Designing a minibinder against the Eubacterium transposon-encoded protein TnpV

Target sequence: MEKEKKTILEEIAPELQYVQNGDYRIPNIIDSSSKKVKKLNHWGHQYAEYFRGILKGGPYDFALMEGVLNQRCYEVGERAEEMYQSIYRRMCQEEKIEEIKKTDYRRAVALLEKIQSEATEVVLQEVVYDNDLDWLPEA

Starting binder: SEDERELGSALMELLKNPSKENGRRFAKAKKKAGMKIPVGEFEIKKILEKLKDPKRREIFIKAYNKLRSQGESVKEIVRIFLVALL

A model of the two together, with the target as the first chain:
């Protein structure tokens, strides 16, 4: 027997949290996401702004997408952070920044900024500026 | 400037009272001051680990005051300190 989202909730409350139950759609209600909004890291905020730019001329209804957008921004932000840390650590080892700190502190300042800037740029291009729309709910 | 004063205040408060909240205040102040490279939760965690030692906090506080008295800008002090904290 199929089970559908109930009318009382849909009538009254756009803000109520709901659950997708395999057969039908209700607003997102994961345990931690029974709150409407997950806190985004700065990558997630950047993705959110980028993604909304993609949608400006699109046919999608923004109000329909709000719950899934927050979850997507969170996922992108977490993946971006993991990649950033991986690149950052690898570059620090390759550039031997710990040795340079001991011998040329001015150079270490410039090198750290270079490492962070390059890691940031790679993550923006590879993770944050993502044009994939397959995660959106069906119209 | 107002943004640089806030950056200096946020850095000093982080050094005196290390916490995630003060780390985020510092990160926000750094961004508002126009410094391009963001300080995320990863950097905040590394900073907080380095600042667990009260002697280390004292050293940074004294260094901040000394560098400021020598005319060093808040932004440059931030750059210098991040190398030591990260």
């Amino acid at each position: 027997m199929e089970k559908e989202k109930k009318t009382i909730l849909e009538e009254i409350a756009p803000e109520l949290q709901y659950v997708q139950n395999g057969d039908y759609r209700i607003p997102n209600i994961i345990d931690s996401s029974s709150k409407k909004v997950k806190k985004l890291n700065h990558w997630g905020h950047q993705y959110a702004e980028y993604f909304r730019g993609i949608l400006k001329g699109g046919p999608y209804d923004f109000a329909l997408m709000e719950g899934v957008l927050n979850q997507r921004c969170y996922e992108v932000g977490e993946r971006a952070e993991e990649m950033y840390q991986s690149i950052y650590r690898r570059m620090c080892q390759e550039e031997k920044i710990e040795e340079i700190k001991k011998t040329d502190y001015r150079r270490a300042v410039a090198l750290l900024e270079k490492i962070q800037s390059e890691a940031t740029e790679v993550v923006l291009q590879e993770v944050v500026y993502d044009n994939d729309l397959d995660w959106l709910p069906e119209a | 400037s107002e943004d640089e004063r806030e950056l200096g205040s946020a850095l000093m408060e982080l050094l005196k009272n290390p916490s995630k909240e003060n780390g985020r205040r510092f990160a926000k102040a750094k961004k508002k001051a126009g410094m391009k490279i963001p300080v995320g939760e990863f950097e905040i965690k590394k900073i907080l680990e380095k600042l667990k030692d009260p002697k280390r906090r004292e050293i940074f506080i004294k260094a901040y005051n000394k560098l400021r008295s020598q005319g060093e800008s808040v932004k440059e002090i931030v750059r210098i300190f991040l190398v030591a904290l990260l």

All structures and outcomes here are computed predictions, with no assay behind them.

1. The first mutant is I37Y+R79W+V83F. In the starting binder, loop residue Ile37 rests on target Glu113, Gln116 and Ser117, while in helix 5, Arg79 forms a salt bridge with Glu113 and Val83 nestles among target Lys101, Tyr105, Ala108, Val109 and Leu112. When these mutations are introduced, predicted binding declines sharply. No reliable complex emerges, perhaps because three aromatic rings crowd a surface fitted to slimmer side chains.

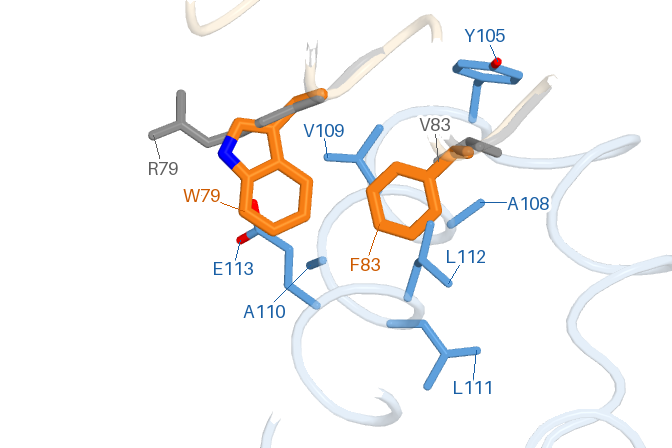
V83F and R79W overlaid on the starting pose near target Tyr105, Val109 and Glu113, with old side chains gray, new ones orange and target residues blue. In every panel, a dashed line is a polar contact in that particular model; the text counts only contacts that most of the models share.

2. I37Q+P38A changes the binder loop, where Ile37 meets the target helix around Glu113 and Pro38 leans on target His42. The predicted binding outlook is strongly negative. The binder cannot be placed with confidence; a polar glutamine and a more flexible alanine may loosen the loop's packing.

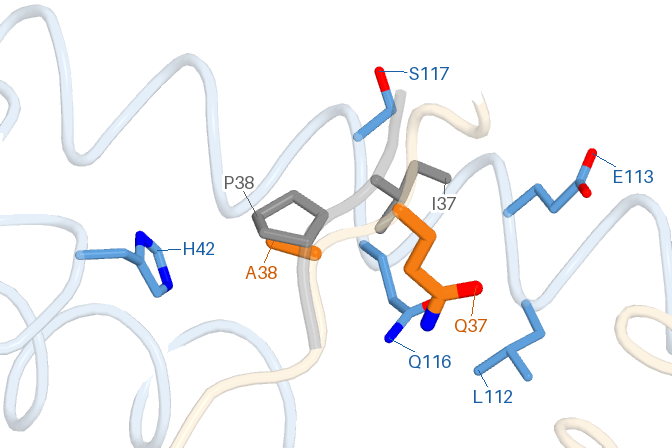
I37Q and P38A on the starting pose, near target His42, Glu113 and Gln116.

3. I37V+P38N+E43P+V83I alters the same loop pair, the enclosed Val83, and Glu43 in helix 3, which hydrogen-bonds to target Tyr84. With this set tried, binding drops steeply, per the model. There is no dependable pose to inspect. Proline cannot keep that hydrogen bond and tends to disrupt helices, making it one suspect among four.

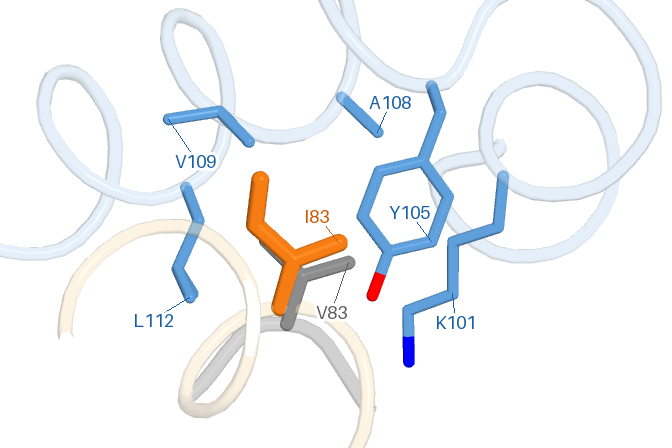
V83I on the starting pose, among target Lys101, Ala108 and Val109.

4. F42D+R79N+I80V+V83P replaces binder Phe42, which lies against target Tyr84, Gln85 and Tyr88, and three helix 5 residues facing the target's Tyr105 and Val109 region. According to the structural model, binding decreases greatly. The docking is unresolved. Plausibly, aspartate suits the aromatic patch poorly and proline distorts helix 5.

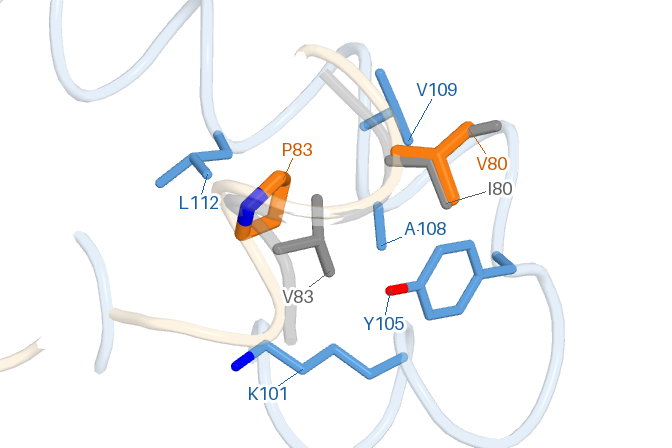
V83P and I80V on the starting pose, near target Tyr105 and Val109.

5. F42M+V83T+A84E changes binder Phe42 and Val83 along with Ala84, whose backbone hydrogen-bonds to target Tyr105. Within the binder, these changes greatly decrease predicted affinity. No convincing pose forms. Removing a ring from one patch while adding polarity at the other could weaken both.

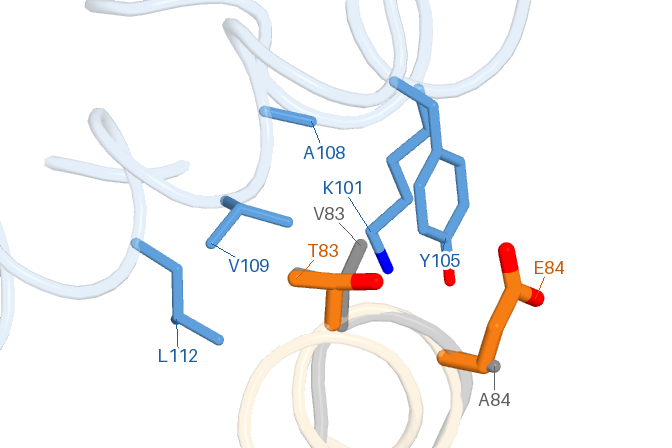
V83T and A84E on the starting pose, near target Lys101, Tyr105 and Ala108.

6. P38K+K45R swaps the binder proline beside target His42 and a helix 3 lysine with no lasting target contact. When the pair is introduced, predicted binding improves, and this mutant becomes the current lead. Lys38 hydrogen-bonds to target His42 and makes a backbone hydrogen bond with Gln116, while Arg45 bonds to target Gln85 despite the like charge of nearby Arg89. Binder Glu76 gains a bond to target Tyr105, and the Arg79 salt bridge disappears. The new bonds may outweigh the losses, though neither mutation is tested alone.

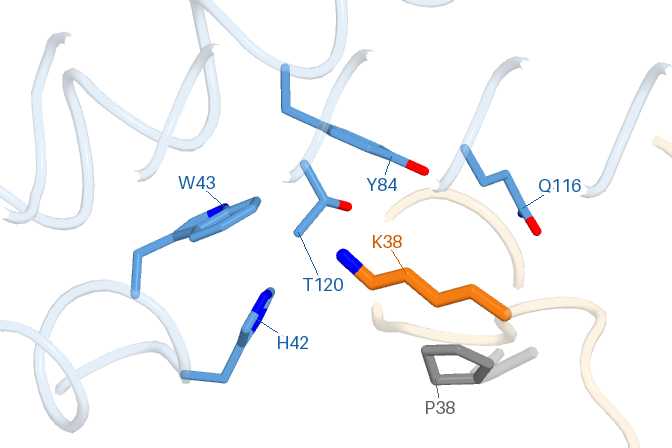
P38K, with the earlier binder overlaid on the new pose, near target His42 and Gln116.

7. K36Y+E43Q+E76Q+V83K touches several interfaces at once: Lys36 rests on target Glu113, Glu43 bonds to target Tyr84 and Gln116, Glu76 pairs with target Arg106, and Val83 sits against target Lys101. The computed outlook is strongly negative. No trustworthy complex results. Placing lysine in a largely nonpolar site beside another lysine probably hurts, as may losing the Glu76 salt bridge.

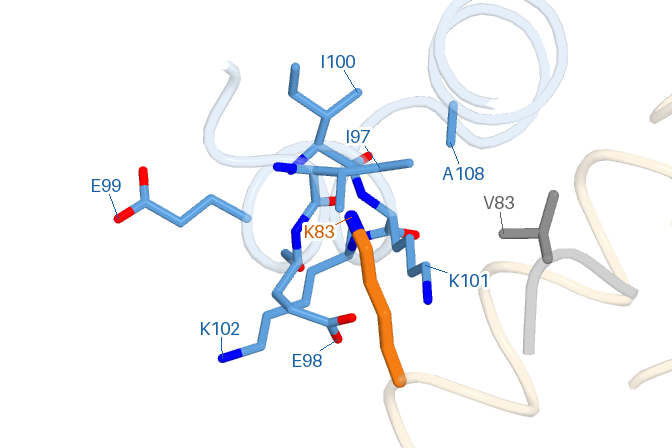
V83K on the lead's pose, near target Lys101 and Ala108.

8. K36P+K38F removes two binder loop lysines, the first touching target Glu113 and the second bonding to target His42 and Gln116. Tried together, they lower modelled binding. The pose is uncertain. Phenylalanine cannot supply lysine's side-chain bond to His42, which may matter when nothing else compensates.

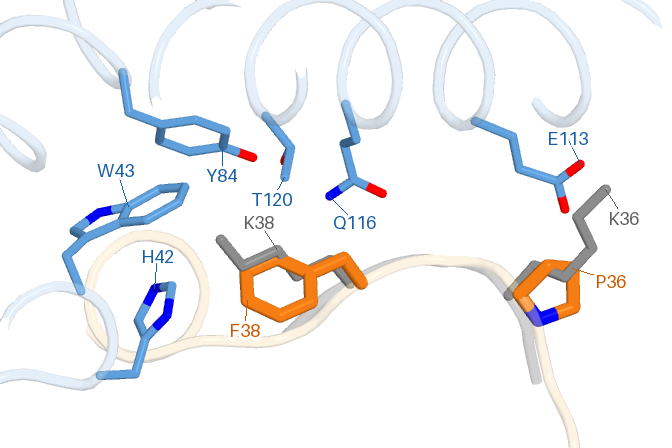
K38F and K36P near target His42, Tyr84, Glu113 and Gln116.

9. I37M+L86Q changes two binder residues that both touch target Leu112, with the terminal Leu86 also making a backbone hydrogen bond with target Tyr88. According to the model, binding falls a long way. The binder finds no clear placement, possibly because flexible methionine and polar glutamine cover Leu112 less well than the branched originals.

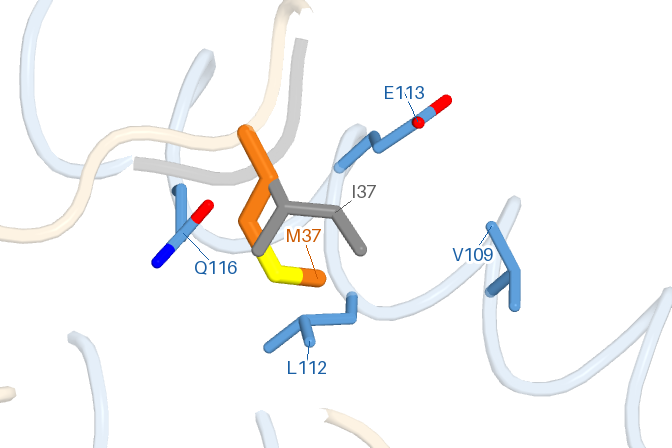
I37M on the lead's pose, near target Val109, Leu112 and Glu113.

10. K38P+R79F restores proline where Lys38 bonds to target His42 and Gln116, and replaces the arginine lying on target Val109. Within the binder, this change sharply decreases expected affinity. No firm pose is found. Proline has neither a side-chain donor nor a backbone NH, so lost hydrogen bonds are a reasonable guess, although the ring at 79 could also interfere.

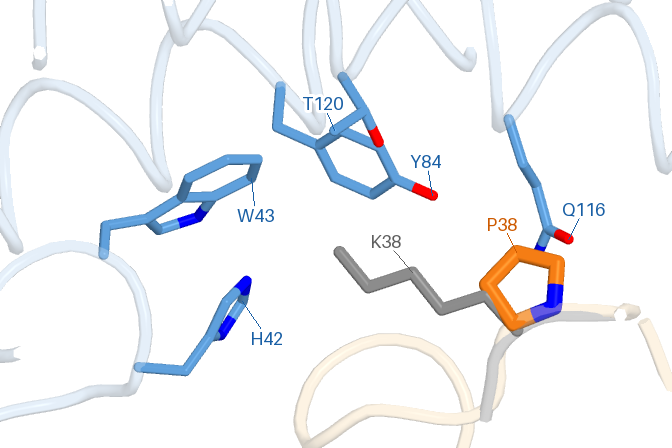
K38P on the lead's pose, near target His42 and Gln116.

11. I37L+E43K+R45W+L86V reshapes both binder contacts with target Leu112 and replaces the helix 3 residues that bond to target Tyr84, Gln116 and Gln85. When it is introduced into the current lead, predicted binding declines steeply. Without a credible pose the cause stays open, but reversing the charge at 43 and adding bulk at 45 could disrupt those polar contacts.

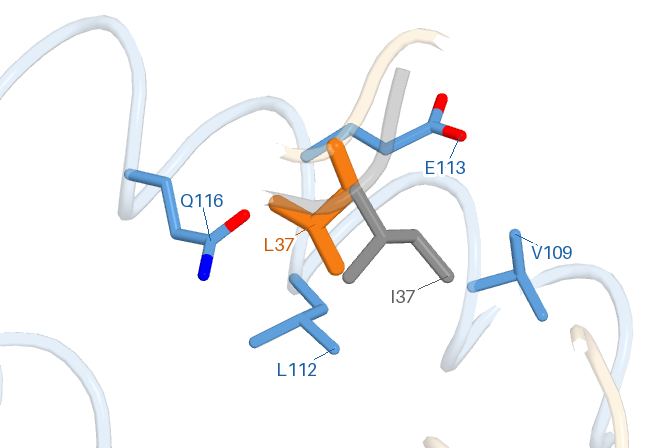
I37L on the lead's pose, near target Leu112 and Glu113.

12. In K20E+K30M+K38F+G40M, only Lys38 starts with steady contacts, to target His42 and Gln116; Gly40 is in the same loop, and the other two are in helix 2. The predicted outlook is positive, and all four carry forward. Phe38 packs against target Tyr84 and Gln116 and keeps the backbone bond. Met40 covers target His42, which also gains a hydrogen bond from binder Glu41. That renewed hold on His42 may explain why K38F fares better here than in mutant 8, though the other mutations differ too.

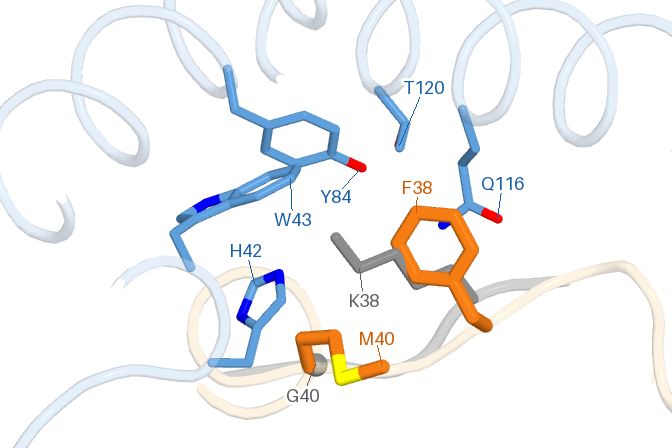
K38F and G40M near target His42, Tyr84 and Gln116.

13. I37V+F38H+E43M trims the isoleucine on target Leu112 and changes two binder residues that engage target Tyr84 and Gln116. With these tried, binding drops, per the model. Val37 keeps its partners, but His38 retains only the backbone bond, and Met43 trades hydrogen bonds for packing against target Tyr84 and Tyr88. Binder Glu41 also loses a bond to target His42. The new contacts apparently fail to repay these losses.

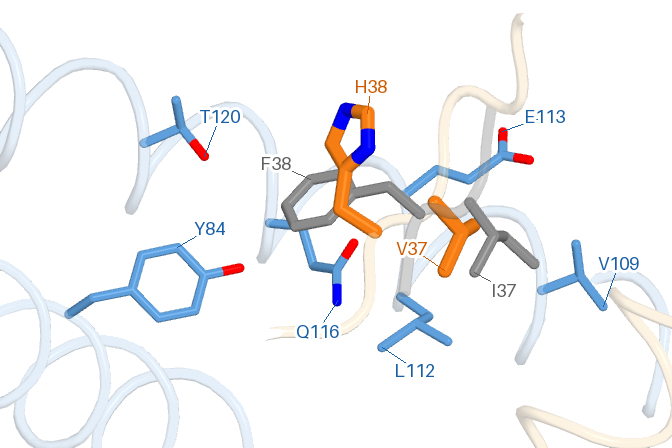
I37V and F38H near target Tyr84, Leu112 and Gln116.

14. I59K+I77V+R79D changes two isoleucines, in helices 4 and 5, that make no stable target contact, plus Arg79 on target Val109. According to the structural model, binding increases, making this the current lead. Asp79 still touches Val109, binder Ile37 now reaches it too, and Glu41 packs against target His42. A shorter residue at 79 may let the surfaces settle together, but indirect effects of the other two mutations are equally possible.

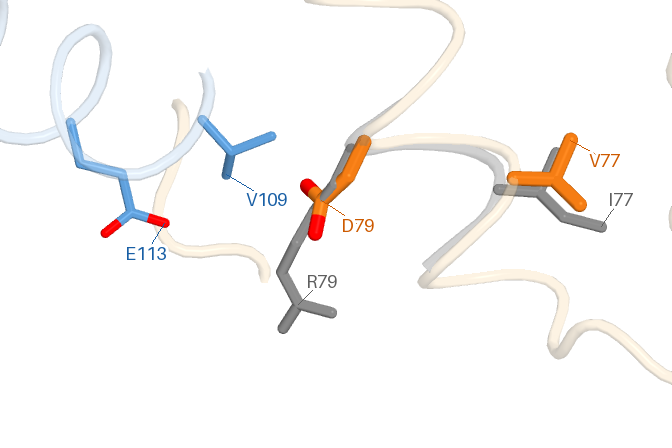
R79D and I77V with target Val109 and Glu113.

15. N17D+K36P+P54E replaces Lys36, which lies on target Glu113, together with a loop asparagine and a helix 4 proline that lack steady target partners. Within the binder, these changes greatly decrease predicted affinity. Pro36 still touches Glu113, and Val83 adds a contact with target Tyr105, so the contacts do not explain the drop.

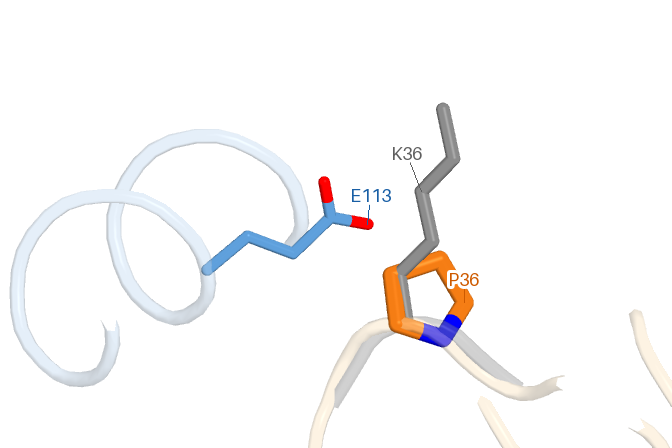
K36P beside target Glu113.

16. E41R+F42L+E76Q+L82A replaces Glu41 at target Asn41 and His42, Phe42 on the target's Tyr84 and Tyr88 patch, Glu76 at target Tyr105, and Leu82, which only grazes target Leu112. When these enter the current lead, modelled binding declines sharply. No well-defined complex remains. Arginine may be unable to reproduce glutamate's hydrogen bonds to His42, and leucine offers the tyrosines no aromatic face.

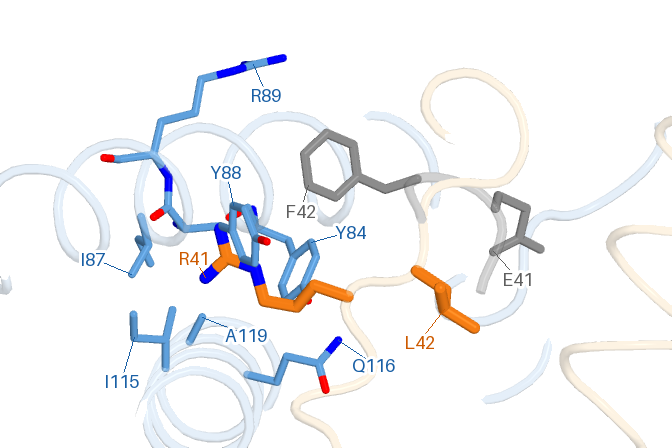
E41R and F42L on the lead's pose, near target Tyr84, Tyr88 and Arg89.

17. K36P+I44L+R56K changes the lysine on target Glu113 again, now with conservative swaps at noncontacting positions in helices 3 and 4. The computed outlook is positive, and this becomes the current lead. Pro36 keeps the Glu113 contact and the other two gain none, leaving no evident explanation. Mutant 15 has the same parent and also carries K36P, so the accompanying mutations must account for their difference.

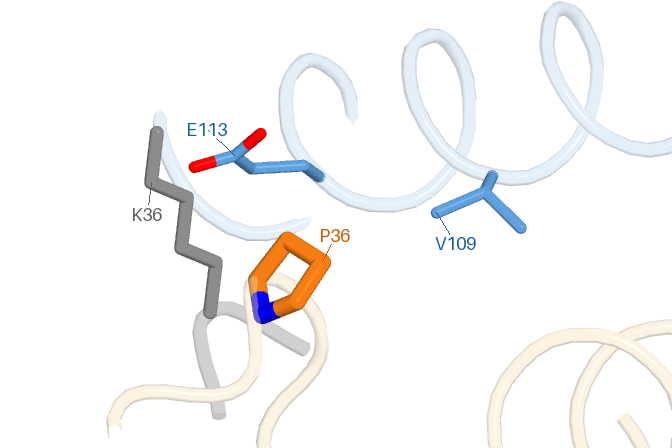
K36P near target Val109 and Glu113.

18. F38K+M40G+K46L reverts Phe38, on target Tyr84 and Gln116, and Met40, on target His42, and replaces a helix 3 lysine that brushes target Tyr88. Tried on the current lead, it lowers predicted binding. Lys38 keeps only the backbone bond, Gly40 and Leu46 make no steady contact, and Glu41 stops packing against His42. This supports the idea that large nonpolar side chains at 38 and 40 help together.

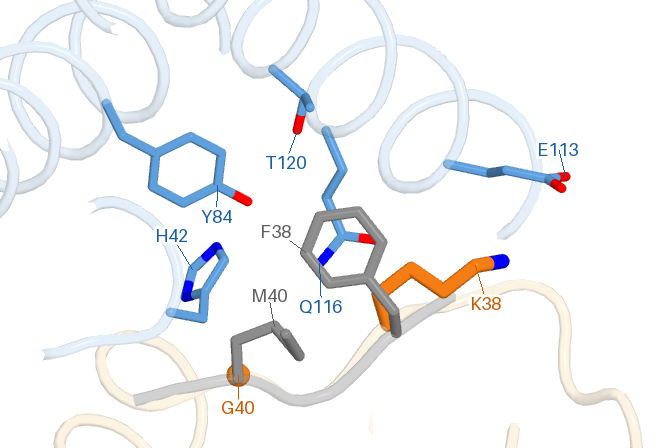
F38K and M40G near target His42, Tyr84 and Gln116.

19. F38L+F42Q+E76Q removes both binder rings that touch target Tyr84 and neutralizes Glu76, which in this lead forms a salt bridge with target Arg106. According to the model, binding decreases greatly. The binder has no reliable placement, plausibly because aromatic packing and a charge pair are lost at once.

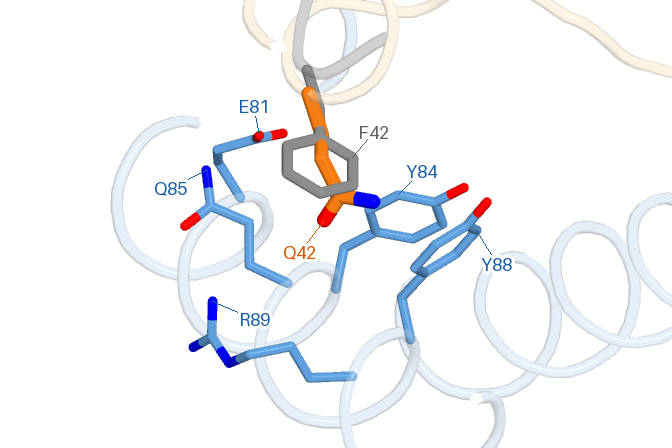
F42Q on the lead's pose, near target Tyr84, Gln85 and Tyr88.

The best design overall is mutant 17, which has a confidently modelled interface and is predicted to bind far better than the start. It accumulates K20E+K30M+K36P+P38F+G40M+I44L+K45R+R56K+I59K+I77V+R79D.

Final binder: SEDERELGSALMELLKNPSEENGRRFAKAMKKAGMPIFVMEFELRKILEKLKDPKKREKFIKAYNKLRSQGESVKEVVDIFLVALL

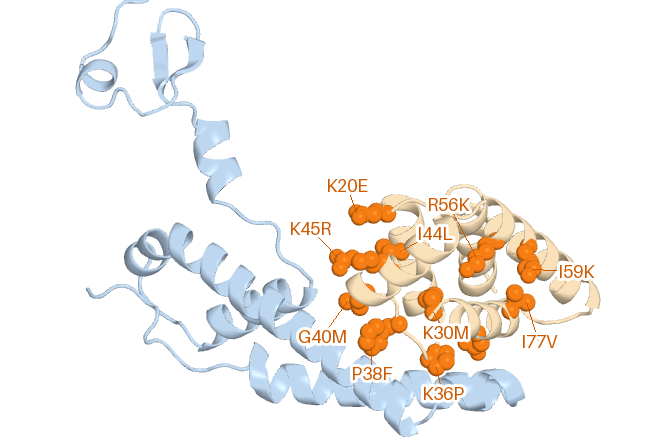
The whole final complex, with the target pale blue, the binder pale orange and side chains that differ from the start as orange spheres.

So what does TnpV want? The predictions favor a binder that covers two neighboring patches. At the first, around target His42, Tyr84 and Tyr88, they favor aromatic rings at binder positions 38 and 42 and a nonpolar side chain such as methionine at 40. Hydrogen bonds surround that packing: binder Glu41 engages target His42, Glu43 engages target Tyr84 and Gln116, and position 38 makes a backbone bond with Gln116.

At the second patch, the target's helical stretch from Lys101 to Glu113, they favor branched hydrophobic residues: binder Ile37 on target Val109 and Leu112, Ile80 on target Tyr105, and a compact Val83 against target Lys101, Ala108 and Val109. Binder Glu76 adds an acidic partner for target Arg106 or Tyr105. Position 79 accommodates aspartate, so its original salt bridge appears dispensable.

The predictions argue against combinations that strip the ring from 42, replace the glutamates at 41, 43 or 76, disturb Ile37 or Val83, or put proline into the contacting helices. Every mutant changes several residues, so these preferences are inferences about groups of mutations. K38F and K36P each appear in both gains and losses, which is good reason to judge a substitution together with those that accompany it.